Scientist: A loop arginine stands out among the serines, tyrosines and lysines of this site, on a fibronectin type III domain-containing protein from Eubacteriales.

The target is: MKTTTSTSYQNTSPSKTSTYYYKVIAYKTVNGKKYNGKYSSVIASATTPSRPTITVTSPSTRTVKVTWNKITGASGYEIYRKTSSSGTYTRIKTITSGSTLSYTNSSLTKGKTYYYKVRAYKNVNGKKLYSSYSSVKSVKCK

The starting nanobody is: QVQLVESGGGLVQVGGSLRLSCVVSGSIDFLQEIGWYRQAPGKRREMVADIFESGLTHYAGSVKGRFTISRDNAKKTSYLQMNNVKPEDTGVYYCRLDLDGPYWGQGTQVTVSS

Computed backbone of the complex, before any changes:
Amino acid sequence: MKTTTSTSYQNTSPSKTSTYYYKVIAYKTVNGKKYNGKYSSVIASATTPSRPTITVTSPSTRTVKVTWNKITGASGYEIYRKTSSSGTYTRIKTITSGSTLSYTNSSLTKGKTYYYKVRAYKNVNGKKLYSSYSSVKSVKCK
Amino acid sequence: QVQLVESGGGLVQVGGSLRLSCVVSGSIDFLQEIGWYRQAPGKRREMVADIFESGLTHYAGSVKGRFTISRDNAKKTSYLQMNNVKPEDTGVYYCRLDLDGPYWGQGTQVTVSS
């Protein structure tokens, strides 16, 4: 008997925590036709990653460094920035390693204030499962 | 879904005061930065004030010293205290919540009369 894992999940907004549940279904093939058994009870779950906490500094002229804590199970992080208090956040970097905990934003305007937030993600069955965004931090660029 | 509802608008005389409220409802774990914008007839919507989760505030120059933004995280509510209002403060006031994109309320009209 072949066992094929079938998953269902709920994509949620970055503003809320969700838990995903996994089930499996057994099946057999007879004369080229697939016959499914019943789904198992829930055998696994995955939870959205924890929201990161960030620190934002301007260590040198025209440069900002964004640093965050390691998020357990994260596959990576997304860094968002806006360039004015009334502006819109744009994703300026996707980090594809859960162990990378900083990003340096260069070629910025001296004296200008920049606003940053970060979210973590897990890769689950080919899709990203996002944390809530960090609290926003800002810094005046040297 | 997340919804924003403004209230407290109305008619106010020059030099008077008015307090606006914005209640955020829906499934939300963390109330992020929230702000107030306004739009006068024939003009672009402009930022008035915003307040970050940390409590850090920003104000447009035209309202600094006269308006105060605050938030109550338990009630998921932001307040805009408008003091010493001027004719230029007339417009529709919108609440904005900045999450995975901007969320807007329906607006509340403020009319300053002499």

Numbering is sequential along each chain. What does the binder swap L56D do?

Colleague: All the structures and binding effects here are predicted by computation, and none is measured. L56, in CDR2, has no stable target contact, and predicted binding is unchanged. Aspartate finds no partner either, so the parent sequence, our best design so far, stays.

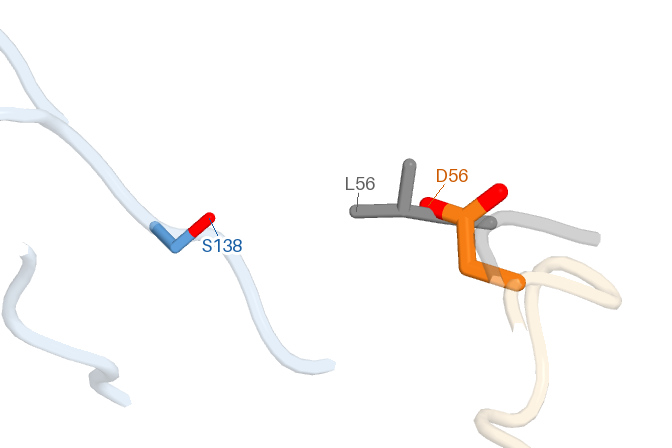
L56D near target S138, with the old side chain gray, the new one orange and target residues blue. Only one of the repeated predictions is pictured each time, with dashes for its possible hydrogen bonds; only those that persist from model to model count as bonds in the text.

Scientist: And D50N, where the aspartate grazes target S85?

Colleague: This candidate is predicted to bind more tightly and becomes the parent sequence. Asparagine only brushes target K82 and S85, so the contacts don't explain the gain.

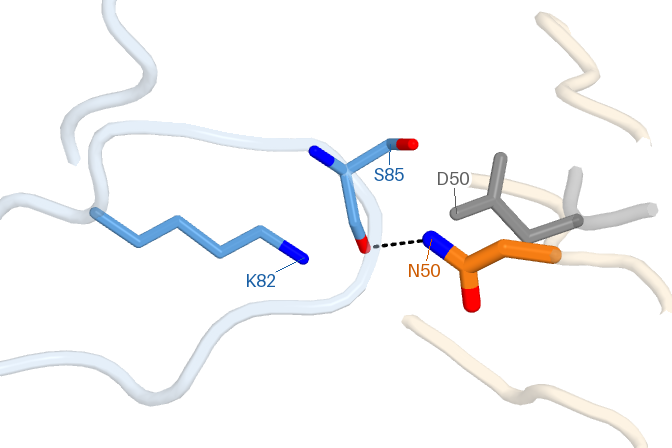
D50N beside target K82 and S85.

Scientist: What about F30W/Q32E/F52V?

Colleague: F30 rests against target P14 and R51, Q32 hydrogen-bonds to the backbone of target Y133, and F52 lies on target Y115 and V136. The candidate scores far below the parent sequence, with no reliable placement. Altered packing or added charge could be responsible.

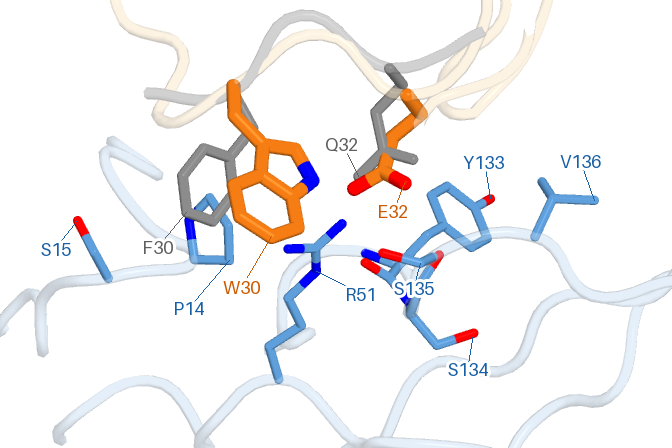
F30W and Q32E overlaid on the earlier pose, near target P14, R51 and Y133.

Scientist: How does L56H/D98T/L99F fare?

Colleague: L56 skims target S138, D98 lightly touches target K82, G87, Y89 and K117, and L99 makes a backbone hydrogen bond to that K117. Predicted binding is greatly reduced. The pose is uncertain, and no single swap can be blamed.

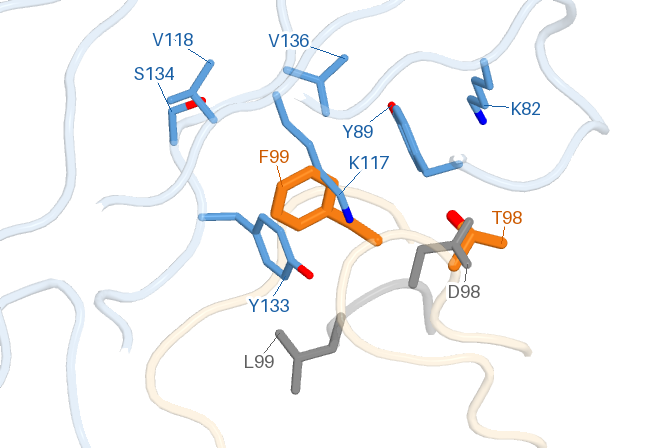
L99F and D98T overlaid on the earlier pose, near target K82, K117 and Y133.

Scientist: E53 forms a salt bridge with target R51 and a hydrogen bond with target S135. What happens with E53M?

Colleague: It is predicted to bind much more weakly, without a dependable pose. Methionine has similar reach but no charge, so it probably cannot hold the arginine.

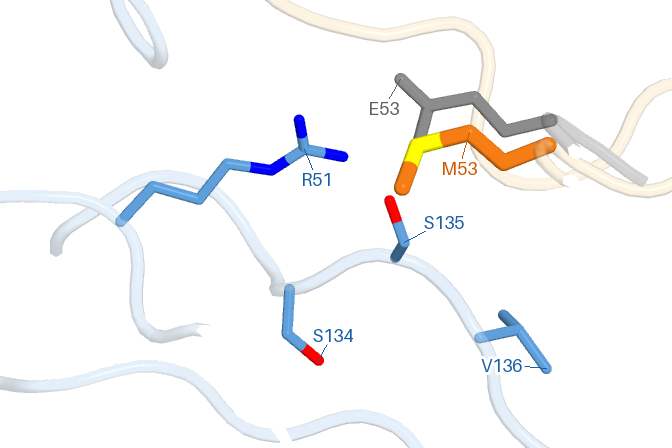
E53M overlaid on the earlier pose, beside target R51 and S135.

Scientist: And L56I, at the leucine that skims target S138?

Colleague: It scores level with the parent sequence, which stays. Isoleucine makes no lasting contact, suggesting a peripheral position.

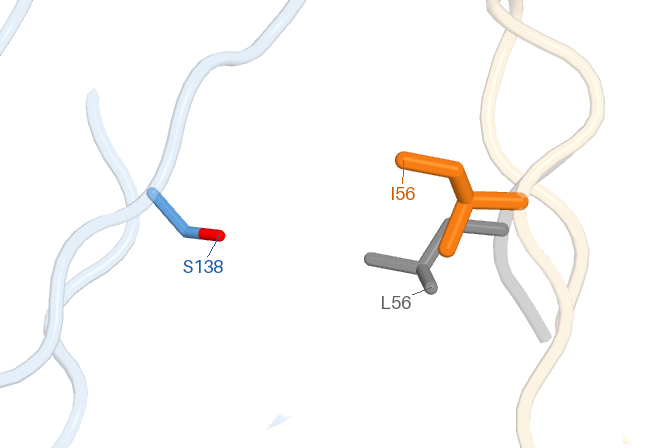
L56I near target S138.

Scientist: What does D98I do to a residue in only light contact with target K82, G87, Y89 and K117?

Colleague: Predicted binding is sharply reduced, and no trustworthy pose emerges. An acid near two lysines may contribute electrostatic attraction even without close packing, which isoleucine cannot supply.

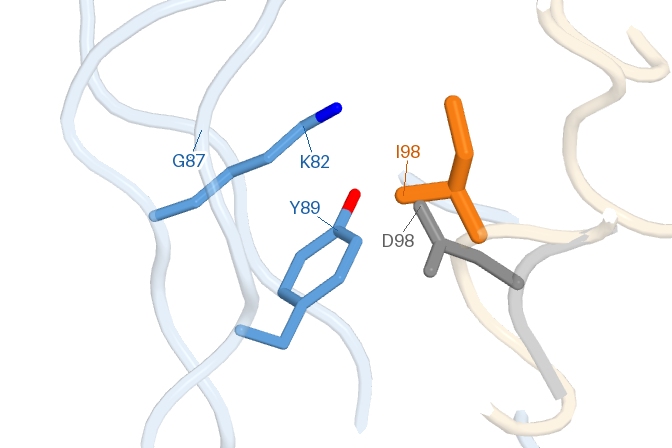
D98I overlaid on the earlier pose, near target K82, G87 and Y89.

Scientist: How about H58K/D98E/D100E?

Colleague: H58 hydrogen-bonds to and rests on target S85, D98 has those same light contacts, and D100 grazes target R119 and Y133. The candidate scores far below the parent sequence and cannot be placed reliably. Both acids keep their charge, so their extra length or the new lysine may be at fault.

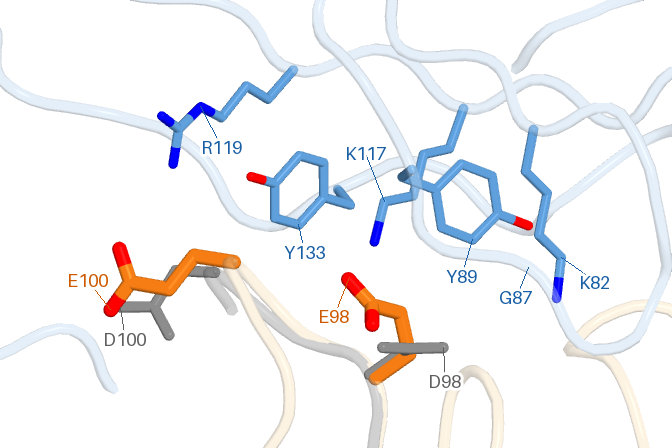
D100E and D98E overlaid on the earlier pose, near target K82, K117, R119 and Y133.

Scientist: And S27R/D29S/E53L?

Colleague: S27 brushes target N11, D29 lies against target S13 and bonds to its backbone, and E53 pairs with target R51 and S135. Predicted binding is much weaker, with the pose unresolved. Losing the glutamate may suffice, as E53M suggests, though the other swaps could contribute.

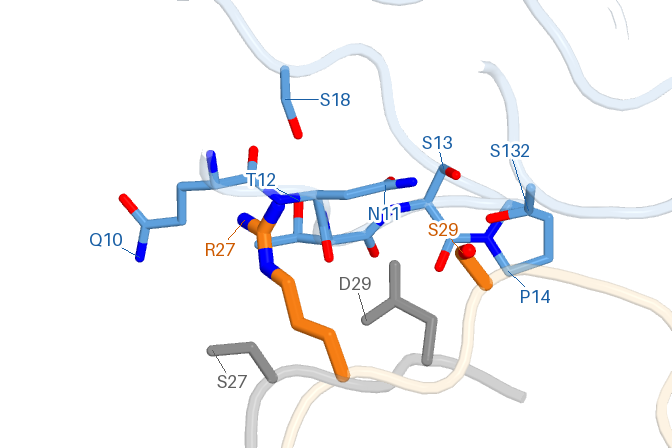
D29S and S27R overlaid on the earlier pose, near target N11 and S13.

Scientist: R96 hydrogen-bonds to target T88 and the backbone of target G87. What follows from R96I?

Colleague: Predicted binding is reduced. Isoleucine has no stable contact. Binder D100 gains bonds to target R119 and Y133, and the backbone bond to target K117 passes from L99 to D98, but this apparently fails to replace the arginine's hold on the loop.

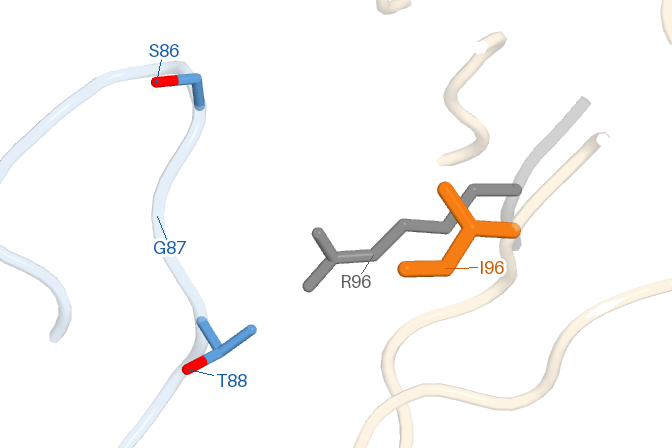
R96I beside target S86, G87 and T88.

Scientist: What about D29N/D98G/L99S?

Colleague: D29 bonds to target S13, D98 sits near target K82 and K117, and L99's backbone bonds to the latter. This candidate is predicted to bind far more weakly, and its placement is unclear. Removing two acids may weaken attraction to this basic site, and glycine may loosen CDR3.

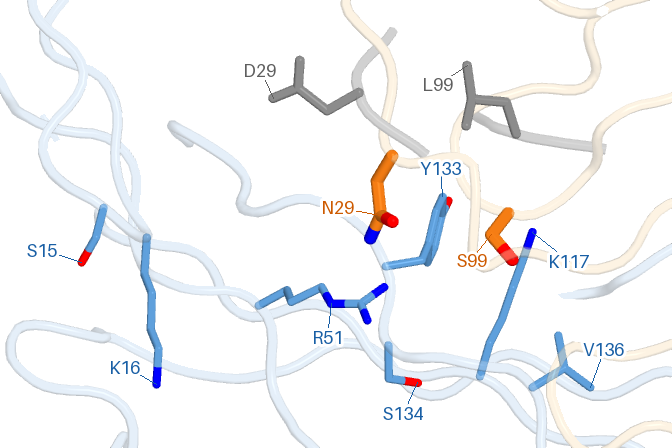
D29N and L99S with target S15, K16, K117 and Y133.

Scientist: And Q32K, at the glutamine bonded to target Y133's backbone?

Colleague: It scores far below the parent sequence, with no convincing pose. The earlier candidate with glutamate here also fares badly, so a neutral amide may suit this backbone contact better than either charge.

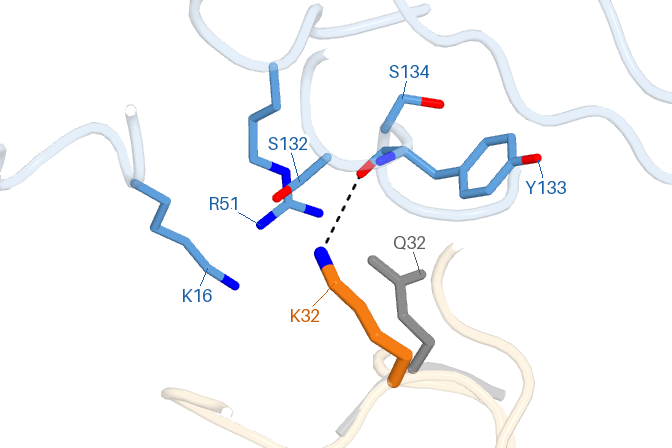
Q32K near target R51, S132 and Y133.

Scientist: What does L99S do alone, given L99's backbone bond to target K117?

Colleague: Predicted binding is about the same, so the parent sequence keeps leucine. Serine just brushes target K117 and Y133. Binder Q32 gains contacts with target Y133 and S134, perhaps offsetting the bonds that binder Y37 and R96 lose to the backbones of target S86 and G87. This points toward D98G or D29N in that triple swap.

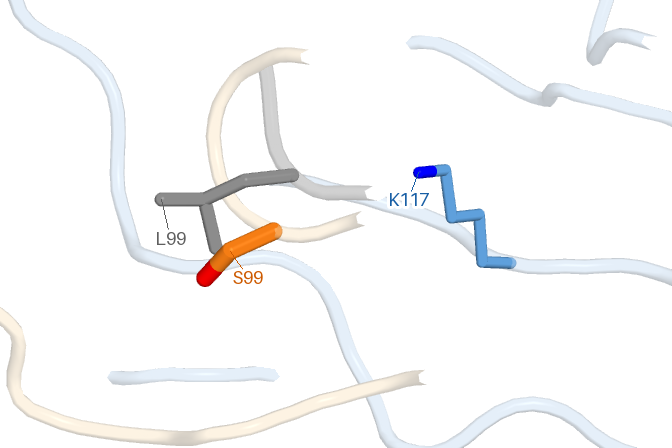
L99S beside target K117.

Scientist: How does F30Y/P102V/Y103Q compare?

Colleague: F30 rests on target P14 and R51, while P102 and Y103 have no stable contacts. Predicted binding is improved, and all three swaps enter the parent sequence. Y30 lies against target R51 and S132, V102 meets target T88, and Q103 stays free. Binder D98 gains backbone-mediated bonds to target Y89 and K117, and L99 settles on target Y133. CDR3 may be better seated, but no swap can take sole credit.

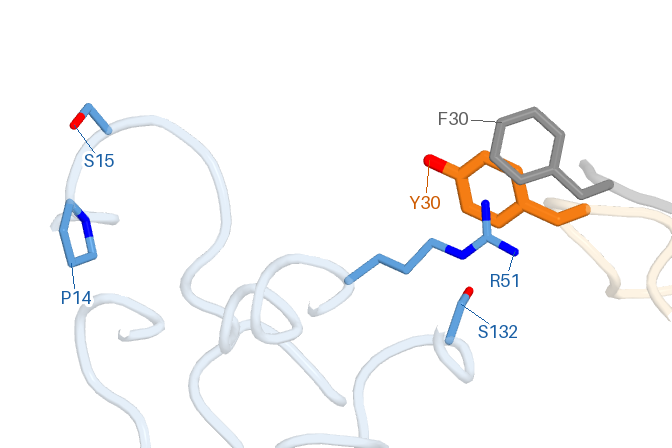
F30Y near target P14, R51 and S132.

Scientist: And F52Y, where the ring lies on target Y115 and V136?

Colleague: It scores above the parent sequence and replaces it. Tyrosine keeps both contacts, and also presses against target K82 and hydrogen-bonds to it. Binder Q32 adds packing with target Y133 and V136, and binder E33 with target Y89. The hydroxyl probably supplies a polar link without sacrificing the ring's fit.

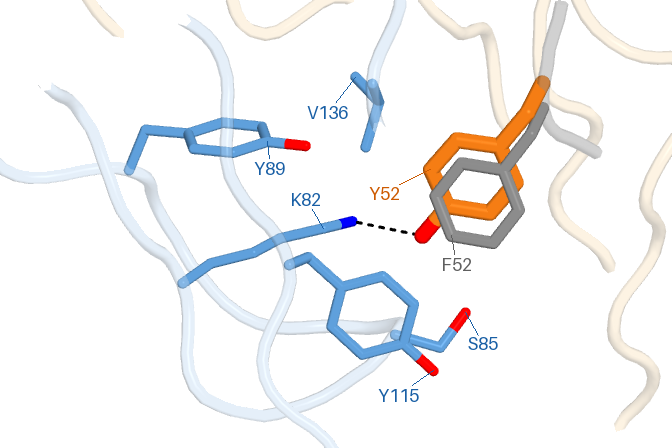
F52Y among target K82, Y115 and V136.

Scientist: D100 now has a salt bridge to target R119 and a hydrogen bond to target Y133. What about D100V?

Colleague: It is predicted to bind more weakly. Valine merely grazes both residues, and its inability to make either polar interaction likely explains the drop.

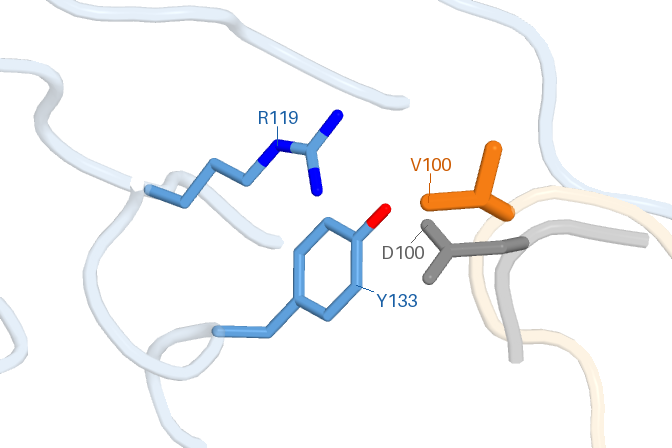
D100V beside target R119 and Y133.

Scientist: What happens with Y52H, at the tyrosine touching target K82, Y115 and V136?

Colleague: Predicted binding is greatly reduced, leaving no reliable pose. The smaller, more polar ring probably covers that patch less well than phenylalanine or tyrosine.

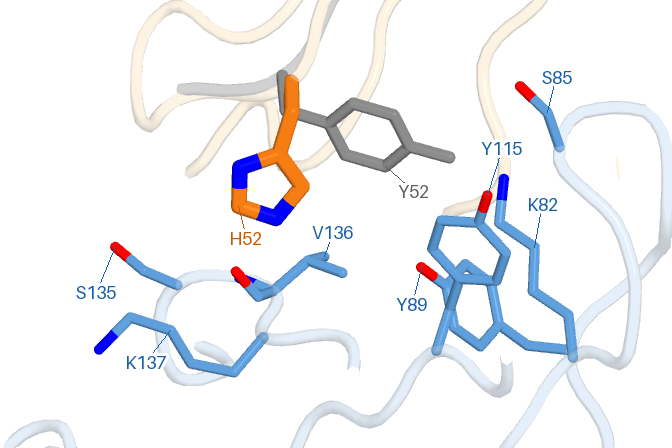
Y52H overlaid on the earlier pose, near target K82, Y115 and V136.

Scientist: And E53K, at the glutamate paired with target R51 and S135?

Colleague: It scores far below the parent sequence, with uncertain placement. Lysine would put like charges together, and along with the methionine and leucine candidates, this suggests the position needs its acid.

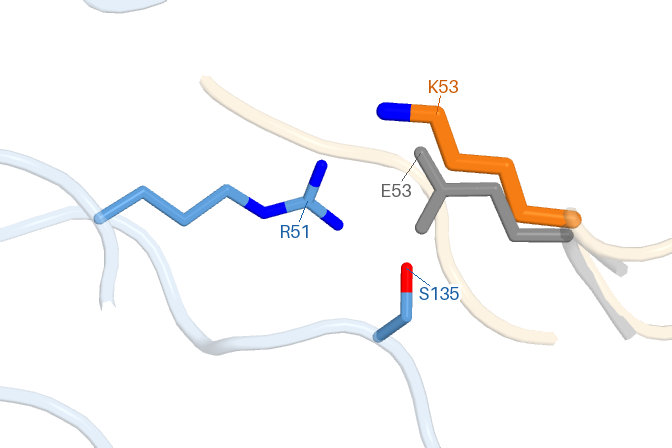
E53K beside target R51 and S135.

Scientist: Which design comes out best overall?

Colleague: The one carrying F30Y/D50N/F52Y/P102V/Y103Q. It is predicted to bind far more tightly than the start, with a confidently modelled interface.

Its sequence is: QVQLVESGGGLVQVGGSLRLSCVVSGSIDYLQEIGWYRQAPGKRREMVANIYESGLTHYAGSVKGRFTISRDNAKKTSYLQMNNVKPEDTGVYYCRLDLDGVQWGQGTQVTVSS

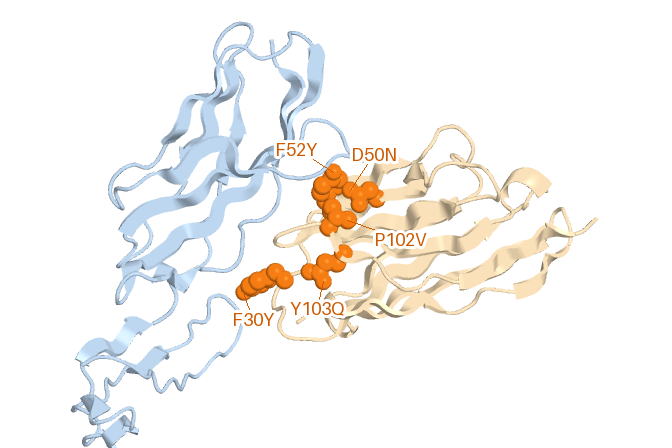
The final complex, with the target pale blue, the binder pale orange and side chains that differ from the start as orange spheres.

Scientist: So what does this target want from a binder?

Colleague: The predictions favor acids facing its basic residues: E53 at target R51, D100 at target R119, and D98 near target K82 and K117. They favor a large aromatic at binder position 52, preferably tyrosine, which covers target Y115 and V136 while bonding to target K82. They also favor neutral amides at binder positions 32 and 50, and R96 reaching target G87 and T88. Binder Y30, V102 and Q103 are supported only as a group, while positions 56 and 99 tolerate the single swaps tried. They argue against hydrophobic replacements for those acids or R96, lysine at 32 or 53, and a smaller side chain at 52.